# Side-chain replacements in a minibinder against a PTS EIIA domain

The target, a PTS EIIA type-2 domain-containing protein from Corynebacterium argentoratense: MNIREFFTTATVQKIFARSNRPARTNTPPNEEPTDRSPYATEDLVVFDVDVDDHPYAVLAFLSELLHEQQRCTDPQQLLSELWDRELKMDTGIPLGIAIPHCRSTAITEPTVAMLRLAQGVDFSGPDGPSDLIFCIACPATSGREHLKILSRLSRHLVDQAFVASLRSASSPDAVAARINQAVTHG

The starting minibinder, 91 residues long: MRRRRRRRRRIFRRFKRVLFRLLRKMLKKAGGDEDVEDKVGLALALFFEGMDGDDDEKILRELMSIIREFSDDKEEVEELKDLVNEMIELS

A model of the two together, with the target as the first chain:
Amino acid sequence: MNIREFFTTATVQKIFARSNRPARTNTPPNEEPTDRSPYATEDLVVFDVDVDDHPYAVLAFLSELLHEQQRCTDPQQLLSELWDRELKMDTGIPLGIAIPHCRSTAITEPTVAMLRLAQGVDFSGPDGPSDLIFCIACPATSGREHLKILSRLSRHLVDQAFVASLRSASSPDAVAARINQAVTHG
Amino acid sequence: MRRRRRRRRRIFRRFKRVLFRLLRKMLKKAGGDEDVEDKVGLALALFFEGMDGDDDEKILRELMSIIREFSDDKEEVEELKDLVNEMIELS
Repeated sequence: MNIREFFTTATVQKIFARSNRPARTNTPPNEEPTDRSPYATEDLVVFDVDVDDHPYAVLAFLSELLHEQQRCTDPQQLLSELWDRELKMDTGIPLGIAIPHCRSTAITEPTVAMLRLAQGVDFSGPDGPSDLIFCIACPATSGREHLKILSRLSRHLVDQAFVASLRSASSPDAVAARINQAVTHG
Repeated sequence: MRRRRRRRRRIFRRFKRVLFRLLRKMLKKAGGDEDVEDKVGLALALFFEGMDGDDDEKILRELMSIIREFSDDKEEVEELKDLVNEMIELS
């Protein structure tokens, strides 16, 4: 199913306009009790990241990070997929942000990581180099969950006050909590 | 690598700037109106889906339909439309 079939005008209004409170309305199809990992954790938020001044180096850091945190089983595959996605259409957006993303069979569960780079890197963002990087990676079997995460997070990344709070935060766990709130509550 | 690819990236960067400026204005004007917030969410979903798929022209035109319906800024909407047309031509 492509996003358009899922997001027809009437269907979209019912899905997005309903009070989509996570605890009240939707359980994922899996009824079995599982402890789902949060989208982001403090170990997936890294400050003062110093990599070569090229988007590929940022993606390589992300791929290794997700592997180290047991979110990715094949960092070389993930790196290649993130780079292929970036080459299709650059993911730099305003306010010095980039959102590299993909679906991958190497990803074990939906994941959001955030980097604050020591120096901005050119992701073709409208406001110049990007120093705030959000990586969104979902299992290939997750359907449209990566688009929901992208949409929900990006809505907050339009807000300059929200972005400033992430840049000034001194605690990775506080950042992870804000990210998790943004992607679950819309 | 060619002048065409470089021009395509420049136009897409301008498209992103105008699109996100329009979306920011729509959200600020909405003041918490859930219908407008949902339309911004849909526009962002279409933006990301259009960048990933083979149907990018059709998806970009649907994105424009949402923007035209919910934005008051006719000049910026027309600028966005021109950029979409250029992106489609260069793809």

Two binder helices covered the site. Helix 1, rich in arginine and lysine, lay against the target loops around D90 and S124, with its F20 on a hydrophobic patch formed by target I93, P94 and V158. Helix 2 set L44 and F48 against the helical surface around target S154, flanked by salt bridges from binder E37 to target R155 and from binder D52 to target R85.

All structures and changes in binding were computed, not measured. Each variant was made from the current lead, initially the starting design, and compared with it. Replacements always refer to the binder.

1. The K16R+F20L variant was dropped, with far weaker predicted binding. In helix 1, R16 kept the lysine's hydrogen bonds to the backbone of target D90, G92 and S124, but L20 left the hydrophobic patch for target P126. The pose shifted, and binder R9 lost its salt bridge to target D90. Leucine may have been too small to fill the ring's place.

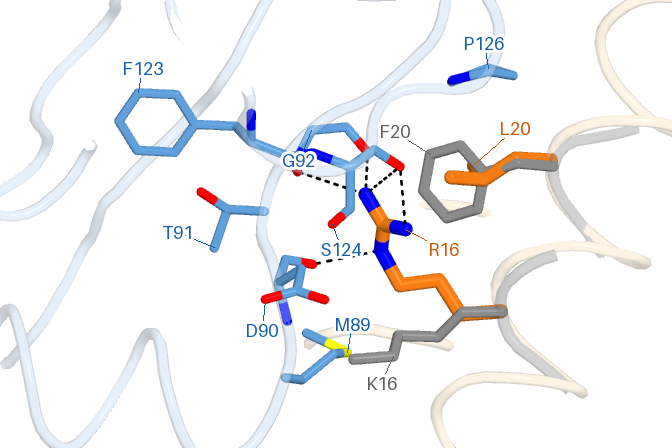
K16R+F20L near target D90, G92, S124 and P126, with the old binder laid onto the new pose, old side chains in gray, new ones in orange and target residues in blue. The close-ups each come from a single predicted structure, whose polar contacts are dashed; the text counts only contacts that most of the models share.

2. Predicted affinity for F20L+K58R was severely compromised. L20 again lost target I93 and V158 as the binder moved, while R58 in helix 3 brought a positive charge close to target R144. Two large losses sharing F20L suggested that the aromatic ring mattered, although neither isolated it.

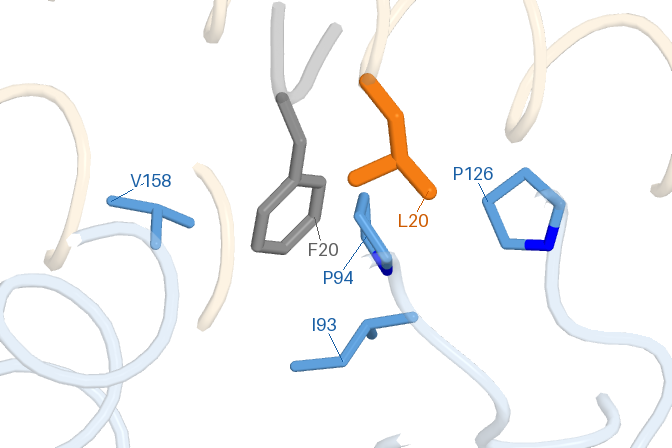
F20L among target I93, P94, P126 and V158.

3. The model suggested that R13N+K16N left affinity lower than before. R13 had lain along target S124 to P126 and hydrogen-bonded to S124, whereas N13 only grazed that loop. N16 kept the backbone bond to target G92 but lost those to D90 and S124. Asparagine probably lacked the reach to tie both loops together.

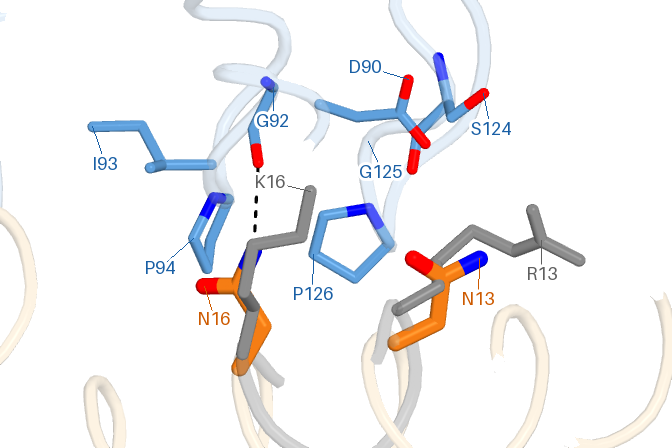
R13N+K16N beside target D90, G92, S124 and P126.

4. The R24K+F48K variant was predicted to bind far worse and was discarded. K24 in helix 1 nearly let go of target V158. K48 in helix 2 stayed against target I99 and L150 but traded S154 for H101. Placing a charge among hydrophobic side chains was a likely cost, though either replacement could have contributed.

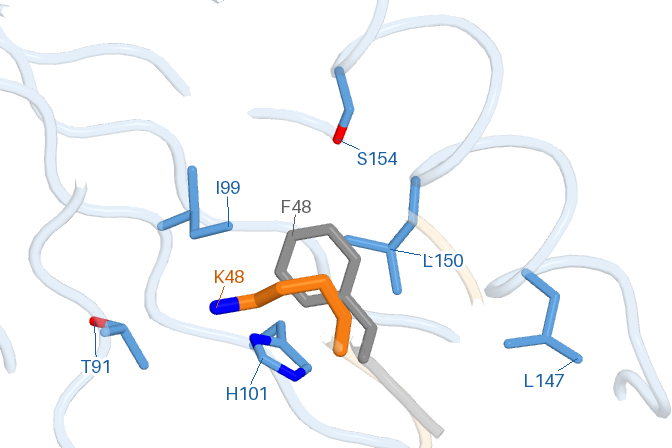
F48K among target I99, H101, L150 and S154.

5. Computed affinity for E49D+I59N was essentially unaltered, so the current lead stayed. D49 in helix 2 kept the contact with target L147 and added a salt bridge to R144, while position 59 in helix 3 had no lasting target contact before or after. An added ion pair need not pay, since both charges give up some hydration to form it.

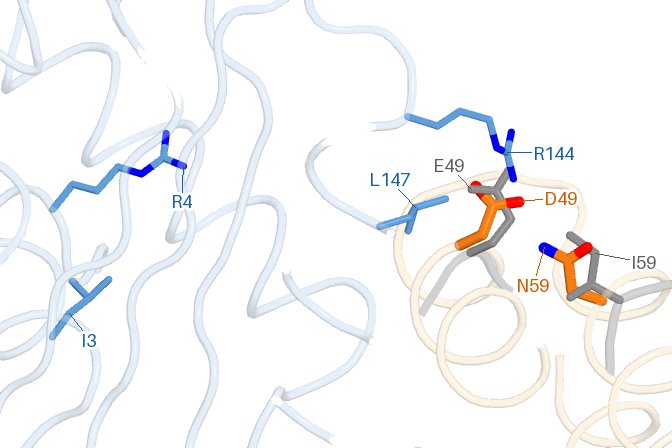
E49D+I59N, shown with target R144 and L147.

6. In the model, L44M+E62D lowered affinity. L44 had rested against target S151, S154 and R155, but M44 met only S154 in a shifted pose, and binder F48 lost its own contact with that serine. Position 62 in helix 3 remained off the interface. Branched leucine seemed to fit this surface better than a flexible, unbranched chain.

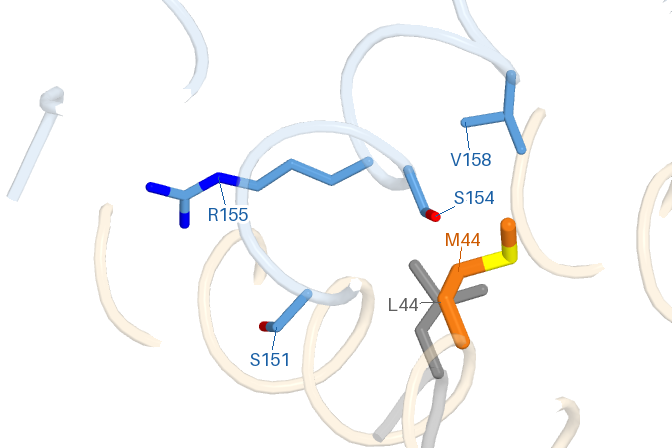
L44M beside target S151, S154, R155 and V158.

7. The L44K+M51N variant was dropped for a large predicted loss of binding. K44 hydrogen-bonded to the backbone of target S154 but, like methionine, gave up S151 and R155. Further along helix 2, N51 still touched target R85, yet the pose moved and binder D52 lost its salt bridge to that arginine. This again fitted a preference for leucine at 44, without clearing M51N.

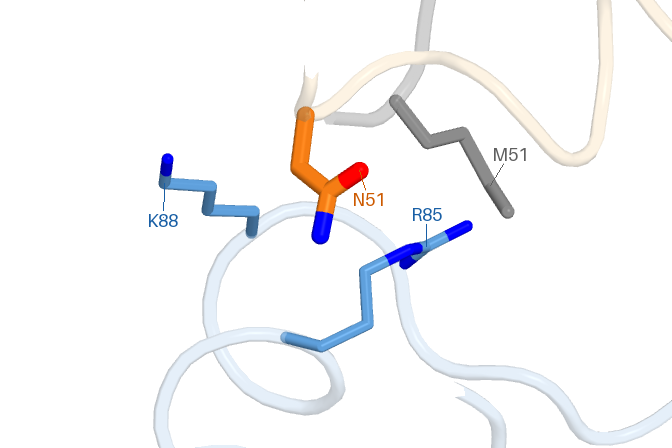
M51N near target R85 and K88, with the old binder laid onto the new pose.

8. Predicted affinity for F12M+K39R was about the same, and neither replacement was kept. Methionine in helix 1 took over the ring's contact with target M89, and position 39 in helix 2 engaged the target with neither side chain. Position 12 apparently did not need to be aromatic.

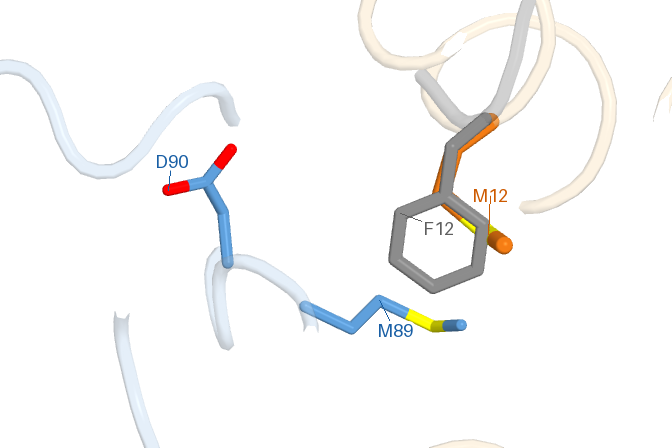
F12M beside target M89 and D90.

9. The model suggested that R17K+F48Y raised affinity, and this variant became the current lead. K17 in helix 1 stayed against target P126 and added a salt bridge to D127. Y48 preserved the ring's contacts with target I99, L150 and S154, reached H101 and hydrogen-bonded to S154. Tyrosine plausibly suited a hydrophobic pocket with a polar edge, but the gain belonged to the pair.

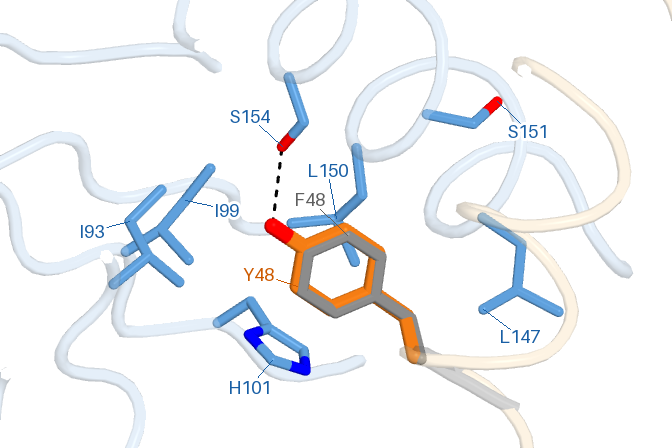
F48Y among target I99, H101, L150 and S154.

10. The R13Y+K17I variant was expected to bind far worse and was set aside. Y13 exchanged the hydrogen bond to target S124 for one to the P126 backbone, I17 lost the bridge to target D127, and binder K16 lost its bond to target D90. Removing two positive charges beside these aspartate-bearing loops may have loosened the whole polar network.

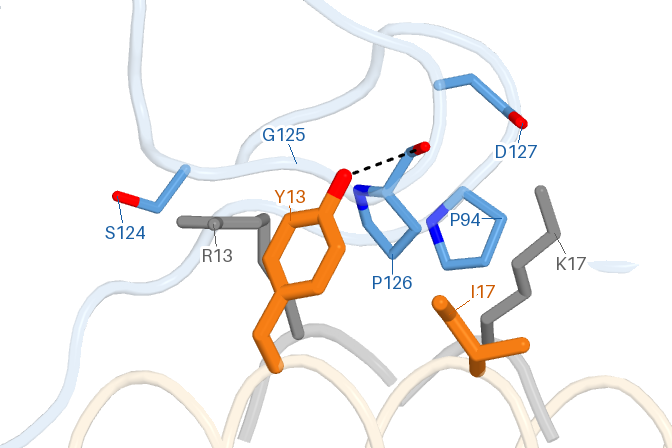
R13Y+K17I along target S124, G125, P126 and D127.

11. Modelled affinity for K17M+V40I was compromised. M17 still lay on target P126 but could not pair with D127, and I40 in helix 2 only brushed target R155. Binder K16 again lost its bond to target D90, and binder L27 parted from target R155. The cost could have come from any of these changes.

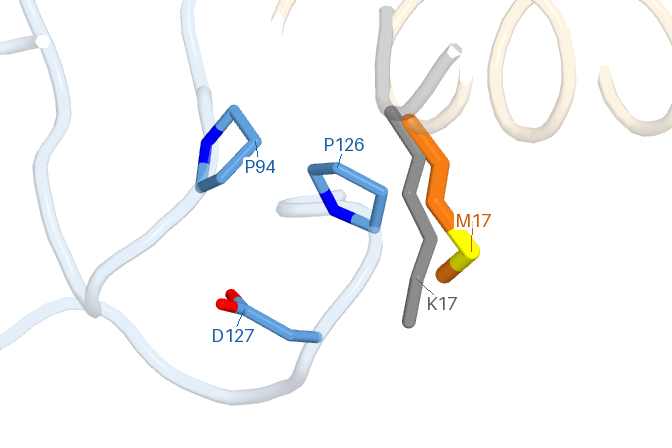
K17M near target P94, P126 and D127.

12. The model put affinity for R24L+D52N far below that of the current lead. L24 maintained contact with target V158, while N52 replaced the salt bridge to target R85 with hydrogen bonds to R85 and H101. Neutral bonds may have been a poor substitute for the ion pair. However, both variants that replaced R24 fared badly, so that arginine could also have mattered.

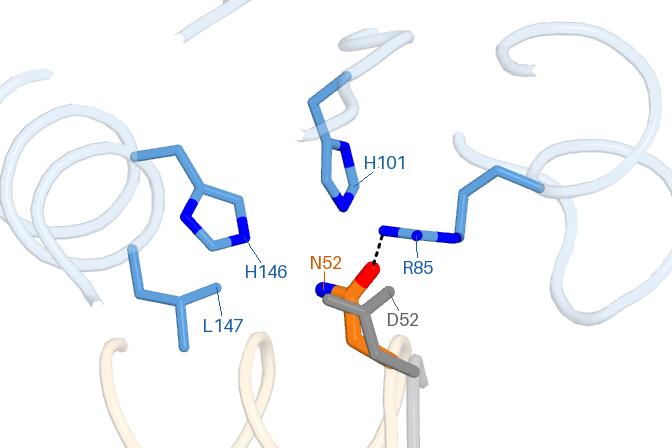
D52N among target R85, H101 and H146.

13. The R13N+Y48W variant brought no clear predicted gain or loss and was not adopted. N13 bonded to the backbone of target S124, and W48 retained the tyrosine's contacts, hydrogen bond included, while extending to target I93. The pocket evidently had room for a larger ring. Tolerance of R13N here also hinted that K16N had been the costlier part of variant 3.

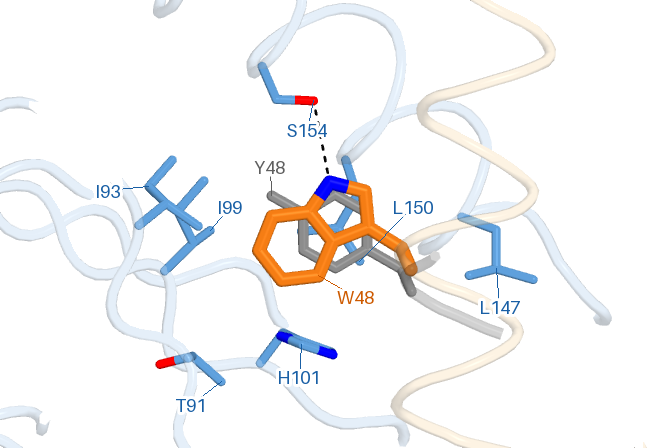
Y48W among target I93, I99, H101, L150 and S154.

14. Expected affinity for F12N+Y48F was roughly unaltered, leaving the current lead in place. N12 touched target M89 but no longer D90, and F48 gave up target H101 and the hydrogen bond to S154. The tyrosine hydroxyl thus seemed dispensable, unless F12N had offset its loss.

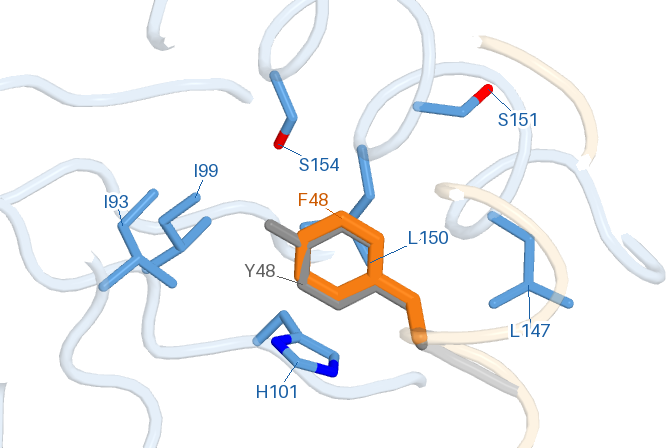
Y48F beside target I99, H101, L150 and S154.

15. The model suggested that F12N+A45Q left affinity higher than before, and both replacements joined the current lead. N12 again kept target M89. In helix 2, A45 had scarcely reached target L147 and S151, whereas the longer Q45 settled against L147, and the backbone of binder G41 regained a hydrogen bond to target S151. Filling that gap was a plausible benefit, although neither replacement was tested alone.

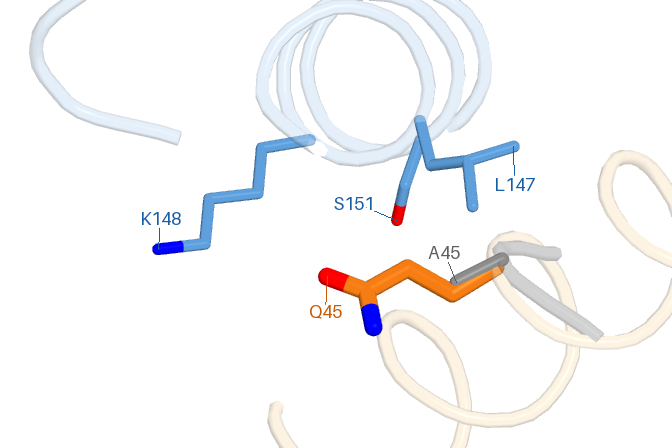
A45Q near target L147, K148 and S151.

16. The K17Y+E37Q variant was predicted to bind about equally well and was not carried forward. Y17 stayed on target P126 without the bridge to D127, and Q37 in helix 2 lost the bridge to target R155. New contacts, from binder R13 to target P126 and from binder R24 to the target V158 backbone, may have compensated. Loss of the D127 bridge alone therefore seemed insufficient to explain variants 10 and 11.

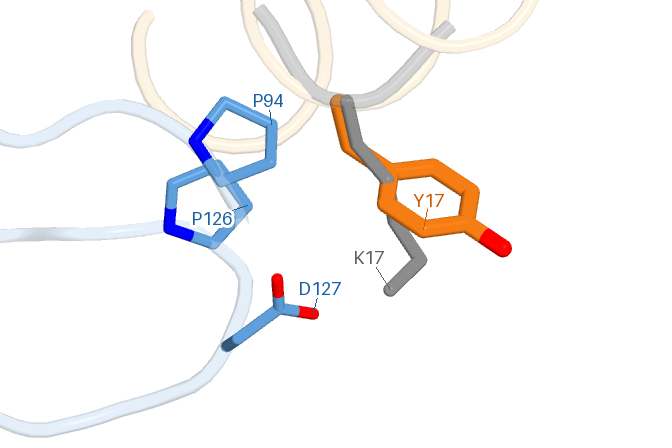
K17Y beside target P94, P126 and D127.

17. Predicted affinity for R9A+M51L was reduced. A9 in helix 1 forfeited the salt bridge to target D90. M51 had nestled against target R85, M89 and T91, whereas L51 kept only M89 and a backbone hydrogen bond to R85. Either the missing charge or the shorter reach could have been responsible.

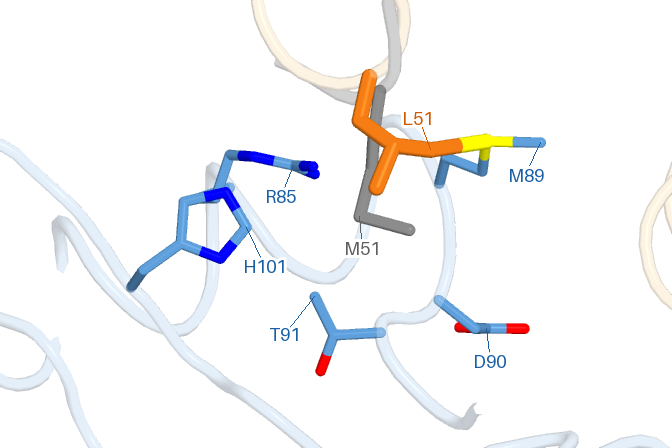
M51L among target R85, M89 and T91.

The best design overall was variant 15, which carried F12N+R17K+A45Q+F48Y and was predicted to bind better than the start, with a confidently modelled interface.

Its sequence: MRRRRRRRRRINRRFKKVLFRLLRKMLKKAGGDEDVEDKVGLALQLFYEGMDGDDDEKILRELMSIIREFSDDKEEVEELKDLVNEMIELS

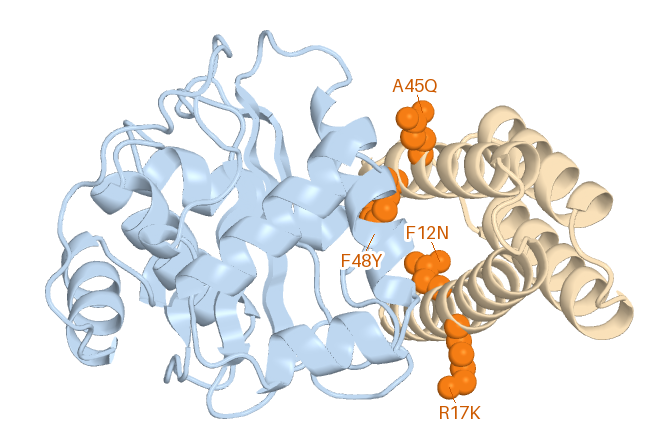
The whole final complex, with the target in pale blue, the binder in pale orange and side chains that differ from the start as orange spheres.

Against this target, the predictions favored a hydrophobic center on the binder: phenylalanine at 20 for target I93, P94 and V158, leucine at 44 for target S151 to R155, and an aromatic ring at 48, whether phenylalanine, tyrosine or tryptophan, for target I99 and L150. Around it they favored binder K16 to link the backbones of the two target loops, R9 opposite target D90, M51 and an acidic D52 beside target R85, and R24 near target V158. Lysine at 17 and glutamine at 45 each belonged to an improving pair, while positions 12, 37 and 49 tolerated the replacements tried.

Because replacements came in pairs, these preferences remained inferences. The predictions argued against shrinking binder position 16 or 20, putting an unbranched chain at 44, a charge at 48 or an aliphatic residue at 17, and neutralizing position 9 or 52.